Our target is the bacterial sulfur carrier protein ThiS: MQLTVNGQMQLCNDDTTLLEYLQGNGVDVKAVVVELNRIVVKADDFGTTVLTDGNVLEILQFVGGG

And here is the starting nanobody, with residues numbered sequentially along the chain: QVQLVESGGGLVQAGGSLTLSCVASGRTFSVKAMGWFRQAPGKEREFVAAIITKYDFTNYADSVKGRFTISRDDAKNTVYLQMNSLKPEETAVYYCAAILSPEVSGDAGDWDYWGQGTQVTVSS

In silico complex, binder last:
Amino acid sequence: MQLTVNGQMQLCNDDTTLLEYLQGNGVDVKAVVVELNRIVVKADDFGTTVLTDGNVLEILQFVGGG
Amino acid sequence: QVQLVESGGGLVQAGGSLTLSCVASGRTFSVKAMGWFRQAPGKEREFVAAIITKYDFTNYADSVKGRFTISRDDAKNTVYLQMNSLKPEETAVYYCAAILSPEVSGDAGDWDYWGQGTQVTVSS
């Protein structure tokens, strides 16, 4: 399936949860704000939120681990 | 276009406190975070603190953790920097900045809009 993540097209396996997506991309799930189609998803809901084709994610986080 | 206006700078004794304010105007709905940088004479701008807009999600430079607090008032499009226990080496021009990227870095070069700066002078 196809997603838009931070304005960029991404391909993702079907039946992927938001938690699986974030962890698979190295995102620290304790230090992030996620909007799915412009609606905040609470961290407790990451594991039960199933992504679908055409979903738009905004992943807001502090970066610069250098 | 986003305009940023800082206020609250001035002269303060070492160990003292000061609150900086930054008012954002214009197309502020696109701003993902606001923050503060500072620049001492002859040095590069360095990251101080940032807050992700709408979410009270904050980050601080190690040198200011526990002494500085960033906060926001969304109704006023205003971000505050409360500075406590100020040290003479924190004398600098403090800049408010705004970033449009959801990946919010401490690198000044990644920030999109800047205020004119406010001078903070900490006397010994």
């Amino acid at each position: 399936m196809q997603l838009t993540v931070n304005g960029q097209m991404q391909l993702c396996n079907d039946d992927t949860t938001l938690l699986e997506y974030l962890q698979g991309n190295g995102v620290d799930v304790k230090a992030v704000v996620v909007e799915l189609n412009r609606i905040v998803v609470k961290a407790d809901d990451f594991g039960t939120t199933v992504l679908t084709d055409g979903n738009v994610l905004e992943i807001l986080q502090f970066v610069g681990g250098g | 276009q986003v305009q940023l206006v800082e206020s609250g700078g001035g002269l303060v004794q070492a160990g003292g406190s000061l609150t900086l304010s930054c008012v954002a105007s214009g197309r502020t709905f696109s701003v993902k975070a606001m923050g503060w940088f500072r620049q001492a004479p002859g040095k590069e701008r360095e990251f101080v603190a940032a807050i992700i807009t709408k979410y009270d999600f904050t980050n601080y430079a190690d040198s200011v953790k526990g002494r500085f607090t960033i906060s926001r008032d969304d109704a006023k499009n205003t971000v505050y920097l409360q500075m406590n226990s100020l040290k003479p080496e924190e004398t600098a021009v403090y800049y408010c900045a705004a970033i449009l990227s959801p990946e919010v870095s401490g690198d000044a070069g990644d920030w999109d809009y800047w205020g004119q700066g406010t001078q903070v002078t900490v006397s010994s």

Every structure you will hear about was modeled, and every binding outcome was predicted from those models rather than measured.

The first variant combined I52M, P102I and E103D. In the starting nanobody, our initial template, I52 in CDR2 rested against the target's L60, Q61 and F62. Over in CDR3, P102 touched target N6 and L60 and made a backbone hydrogen bond with Q61, while E103 lay against target V63. Predicted binding was greatly reduced. No reliable complex emerged, so we cannot say which edit did the damage.

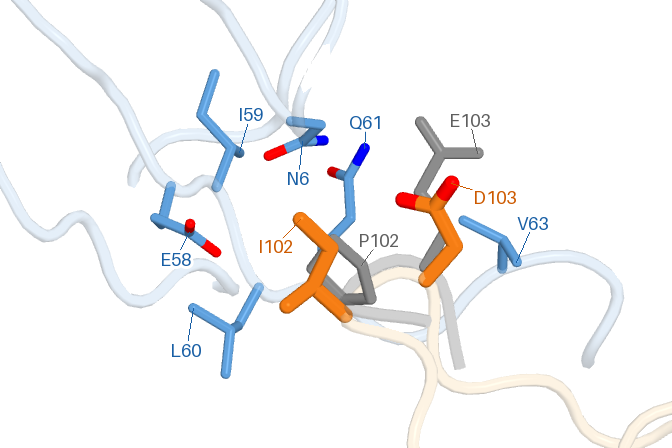
Here are P102I and E103D near target N6, L60, Q61 and V63, with old side chains in gray, new ones in orange and target residues in blue. Only one of the repeated predictions is pictured each time, with dashes for its possible hydrogen bonds; the text follows the consensus of the predictions, so the two can differ.

Next came I52Q, P102S and V104I. Binder I52 and P102 both leaned on target L60, and V104 in CDR3 touched target F62 while pairing its backbone with Q61 and V63. This combination was computed to be strongly unfavorable, and it left the nanobody's placement uncertain. Polar side chains may have been poor partners for the greasy L60, though the edits were not tested apart.

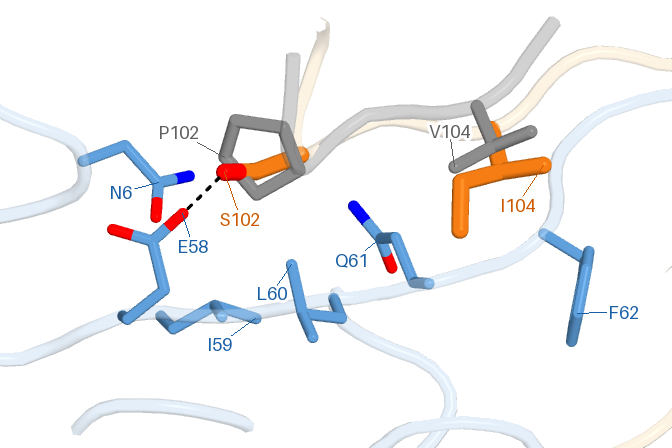
P102S and V104I are shown with target N6, L60, Q61 and F62.

What about T58L, E103G and S105Q? T58 in CDR2 only grazed target F62; in CDR3, E103 rested on target V63 and S105 just brushed it. Predicted affinity was far lower, with no dependable binding geometry. Glycine might have made CDR3 too flexible, but that is conjecture.

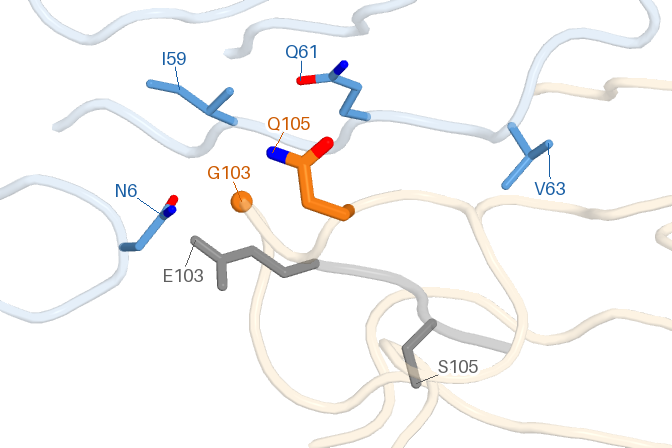
E103G and S105Q appear beside target N6, Q61 and V63.

Another variant made T58M, P102V and V104Y, changing the peripheral T58 along with the CDR3 residues whose backbones bonded to target Q61. These edits were predicted to weaken binding. The new contacts could not be assigned with confidence; losing proline's rigidity or fitting a tyrosine beside target F62 could each have been costly.

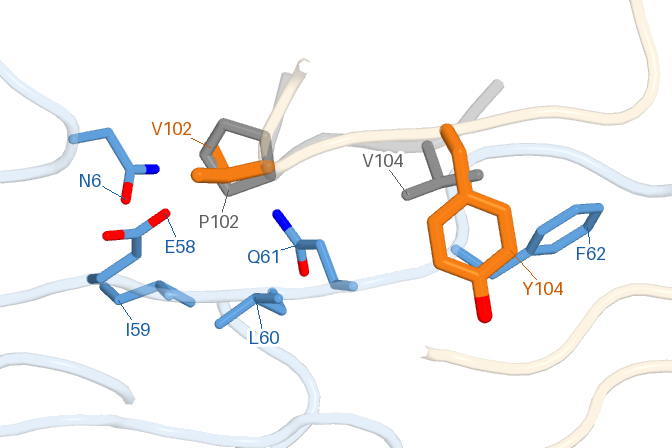
This view places P102V and V104Y by target N6, L60, Q61 and F62.

Now consider Y55R, F57R and P102Y. In CDR2, Y55 lay on target V33 and V40 and hydrogen-bonded to E35, and F57 covered target A31, V32, V33 and F62. P102, as before, sat against target N6 and L60. Predicted binding was sharply reduced, and the model offered no convincing complex. Placing arginines on a largely nonpolar patch was a plausible cause, although the proline edit may have contributed.

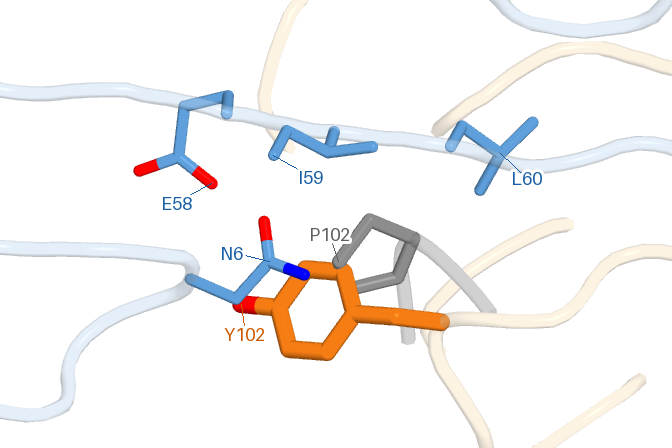
P102Y is drawn with target N6, E58, I59 and L60.

Then came a single edit, A50Q, at a CDR2 position where alanine's methyl group met target F62. On its own, it was computed to be highly unfavorable. No trustworthy arrangement remained to inspect, but the likely reading is that a long, polar glutamine did not fit so close to the ring.

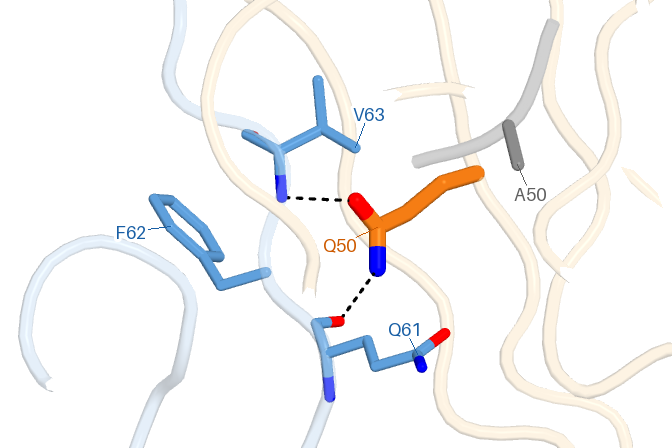
A50Q is seen next to target Q61, F62 and V63.

Still on the starting template, the next variant carried F57L, E103T and G106K. F57 spanned target A31, V32, V33 and F62, E103 touched target V63, and G106 in CDR3 scarcely reached that same valine. Predicted affinity was higher, and this variant became the template.

L57 kept only the contact with target F62. T103 stayed on target V63 and added a hydrogen bond to N6, K106 paired its backbone with target V63, and binder Y55 now reached target L60. Threonine offers both a hydroxyl and a methyl, which may have suited its mixed surroundings, and longer backbone pairing probably helped. Still, the credit belongs to the edits as a group.

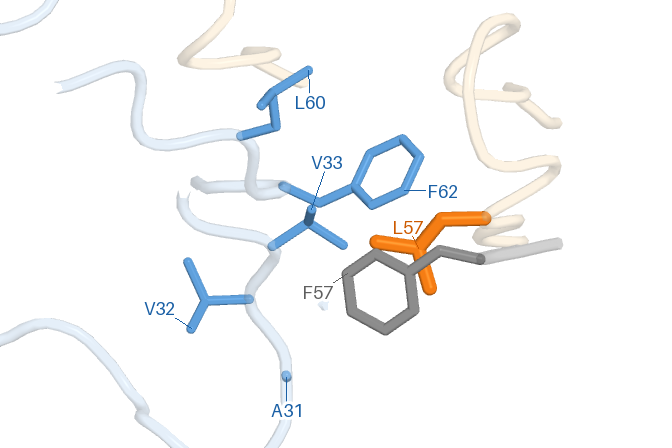
F57L is shown among target A31, V32, V33, L60 and F62.

From there came Y55F, V104I and K106Y. Y55 had been hydrogen-bonding to target E35 while touching V33, V40 and L60; V104 and K106 held the target strand around V63 through their backbones. The set was predicted to weaken binding severely. F55, lacking the hydroxyl, retained only target V33. I104 kept its backbone bonds, whereas Y106 lost the bond to target V63 and spread along F62 through G66. Apparently, that extra packing did not make up for the missing hydrogen bonds.

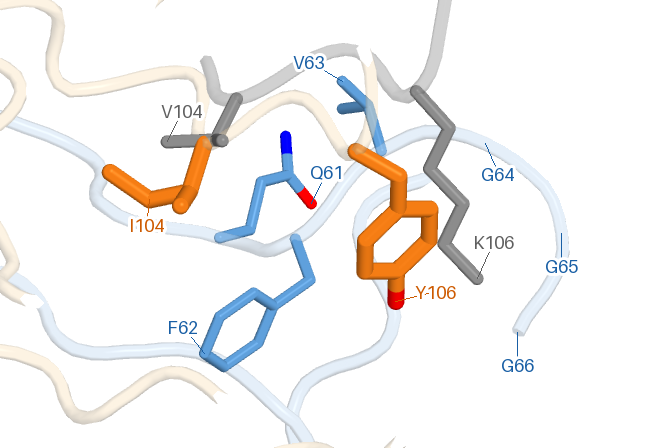
K106Y and V104I appear along the target stretch from Q61 to G66.

Take I52V, T58I and V104G. All three positions lay near target F62: I52 also touched L60 and Q61, T58 made only glancing contact, and V104 sat against the ring. Predicted affinity was much lower, and the complex could not be placed reliably. Shortening both I52 and V104 may have stripped away too much of the nonpolar surface around that ring.

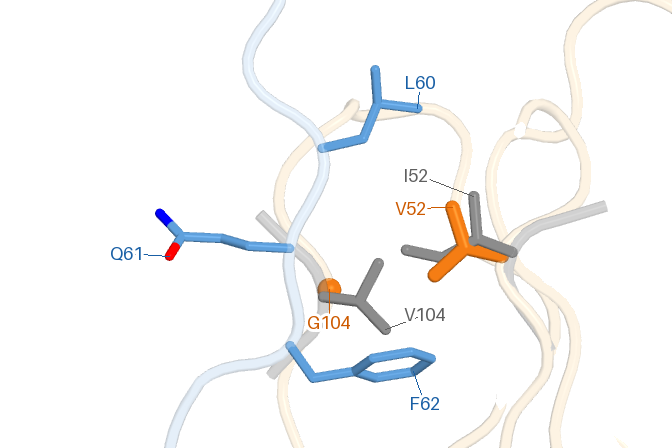
I52V and V104G are shown by target L60, Q61 and F62, with the variant laid onto the template's pose.

The next edit, K54R, exchanged one positive side chain for another in CDR2, where the lysine formed a salt bridge with target E35. Predicted binding was essentially unchanged, and the template stayed. R54 found no lasting partner, while binder L57 gained contact with target A31, V32 and V33. Either the salt bridge mattered little or the added packing offset its loss.

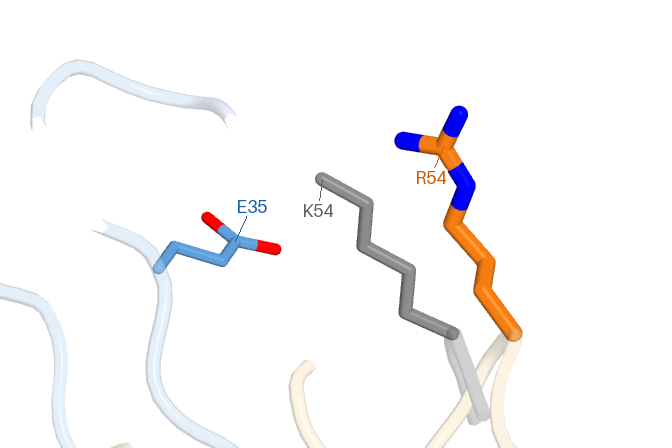
K54R is drawn alongside target E35.

Then there was Y55M by itself, replacing the tyrosine that lay across target V33, V40 and L60 and bonded to E35. This edit was computed to be unfavorable. Methionine held on to target V33 and V40 but lost E35 and L60. Elsewhere, despite some new packing, binder K32 lost a salt bridge to target E58, and K106 its backbone bond to target V63. This suggests that hydrophobic bulk alone was not enough at position 55.

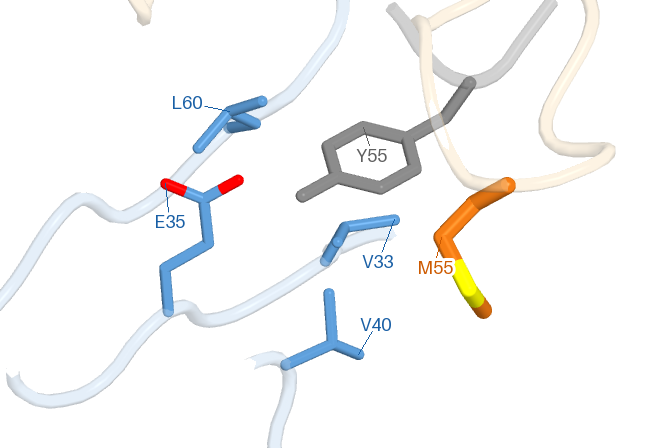
Y55M is seen with target V33, E35, V40 and L60.

How about I52L? The isoleucine touched target L60, Q61 and F62, and leucine is the same size with its branch one carbon farther out. Predicted binding was improved, so L52 entered the template. It kept target L60 and F62 and gave up Q61, while binder L57 picked up target A31 and V32. The altered shape may have let CDR2 settle more snugly on the nonpolar surface.

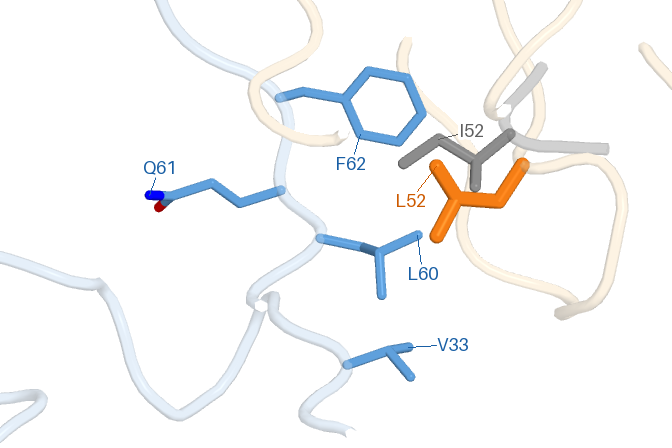
I52L appears against target V33, L60, Q61 and F62.

On that template came K54R, T58W and N59D, all in CDR2. K54 had its salt bridge to target E35, T58 skimmed target F62, and N59 rested on that ring. Together they were predicted to strengthen binding, and all three were carried forward. Yet R54 had no stable contact, W58 still only skimmed F62, and D59 packed much as asparagine had. K54R alone had been neutral on an earlier template, which hints at the other two edits, but the contacts do not explain the gain.

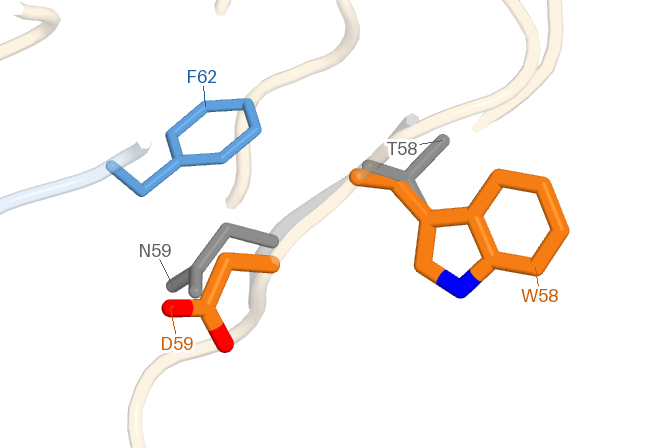
N59D and T58W are shown with target F62.

The following variant had K32D, Y55S and T103S. K32 in CDR1 formed the salt bridge with target E58, Y55 joined the target's nonpolar patch to E35, and T103 engaged target N6 and V63. Predicted binding was drastically reduced, with no credible docked structure. Aspartate may have repelled E58, and serine probably could not fill the tyrosine's place, though neither effect was isolated.

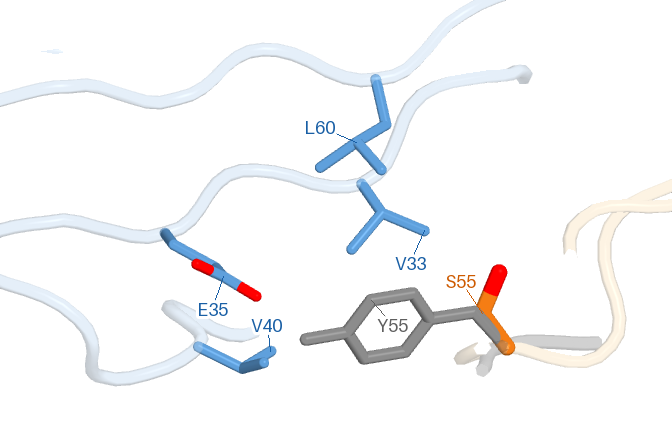
Y55S is drawn near target V33, E35, V40 and L60, with the variant superimposed on the template's pose.

Turn now to P102A, V104Y and S105R in CDR3. P102 touched target N6, E58 and L60, V104 paired with the target strand beside F62, and S105 lay at the fringe of target V63. Here predicted affinity was far lower, and the binding mode was unresolved. Every variant that replaced P102 or V104 had fared worse, suggesting that they helped shape the loop, but each time other edits came along.

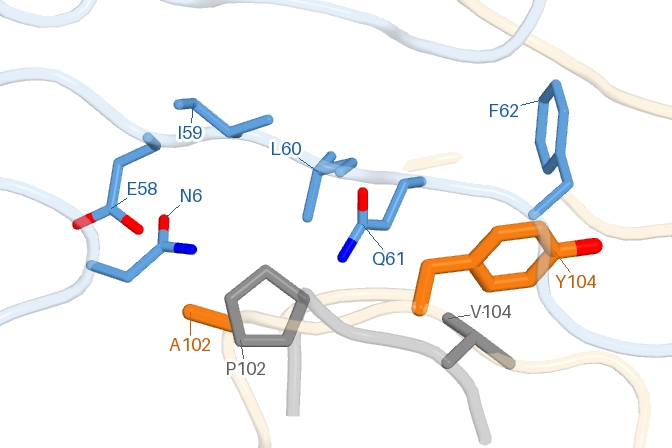
P102A and V104Y appear with target N6, E58, L60, Q61 and F62.

Another combination was I51M, L57F and V104A. I51 in CDR2 hardly met target F62, L57 covered target A31, V32, V33 and F62, and V104 also rested on F62. The result was computed to be very unfavorable, and the template stood. All three new residues kept their predecessors' partners, including the backbone bonds of A104. Binder Y55 lost target L60, while binder A33 and L52 gained target F62 and V33, respectively. Alanine may have packed less fully than valine, but these contacts hardly account for so large a drop.

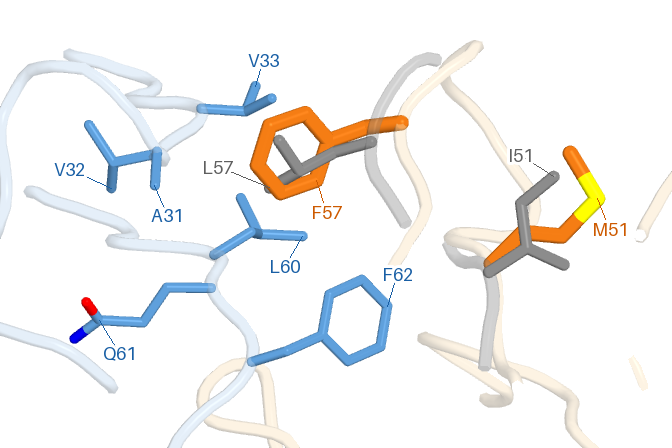
L57F and I51M are seen among target A31, V32, V33, L60 and F62.

So the best design carried I52L, K54R, F57L, T58W, N59D, E103T and G106K. Its interface was modeled with confidence, and its predicted affinity was far higher than that of the starting nanobody.

Here is its sequence: QVQLVESGGGLVQAGGSLTLSCVASGRTFSVKAMGWFRQAPGKEREFVAAILTRYDLWDYADSVKGRFTISRDDAKNTVYLQMNSLKPEETAVYYCAAILSPTVSKDAGDWDYWGQGTQVTVSS

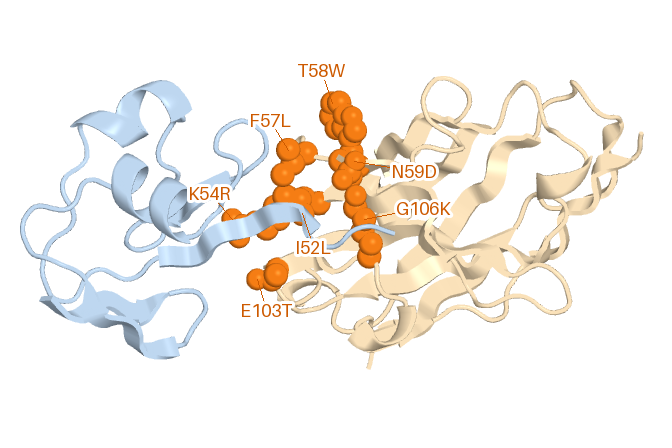
The whole final complex shows the target in pale blue and the binder in pale orange, with side chains that differ from the start as orange spheres.

What, then, does ThiS want from a binder? The predictions favor a close nonpolar fit around target L60 and F62, supplied by a small alanine at binder position 50, leucines at 52 and 57, and valine at 104, with D59 also resting on the ring. At binder position 55 they favor tyrosine, whose ring covers target V33, V40 and L60 while its hydroxyl can reach E35.

They also favor a CDR3 that pairs with the backbone of target Q61 and V63 through binder P102, V104 and K106. Around that core, the best design has a short hydrogen-bonding side chain at 103 facing target N6, and a positive charge at 32 facing target E58.

As for what to avoid, the clearest predicted penalties, from single edits, were for glutamine at binder position 50 and methionine at 55. The combined edits also argue, less directly, against arginines on the nonpolar patch, replacing P102 or V104, and trading hydrogen bonds for extra bulk.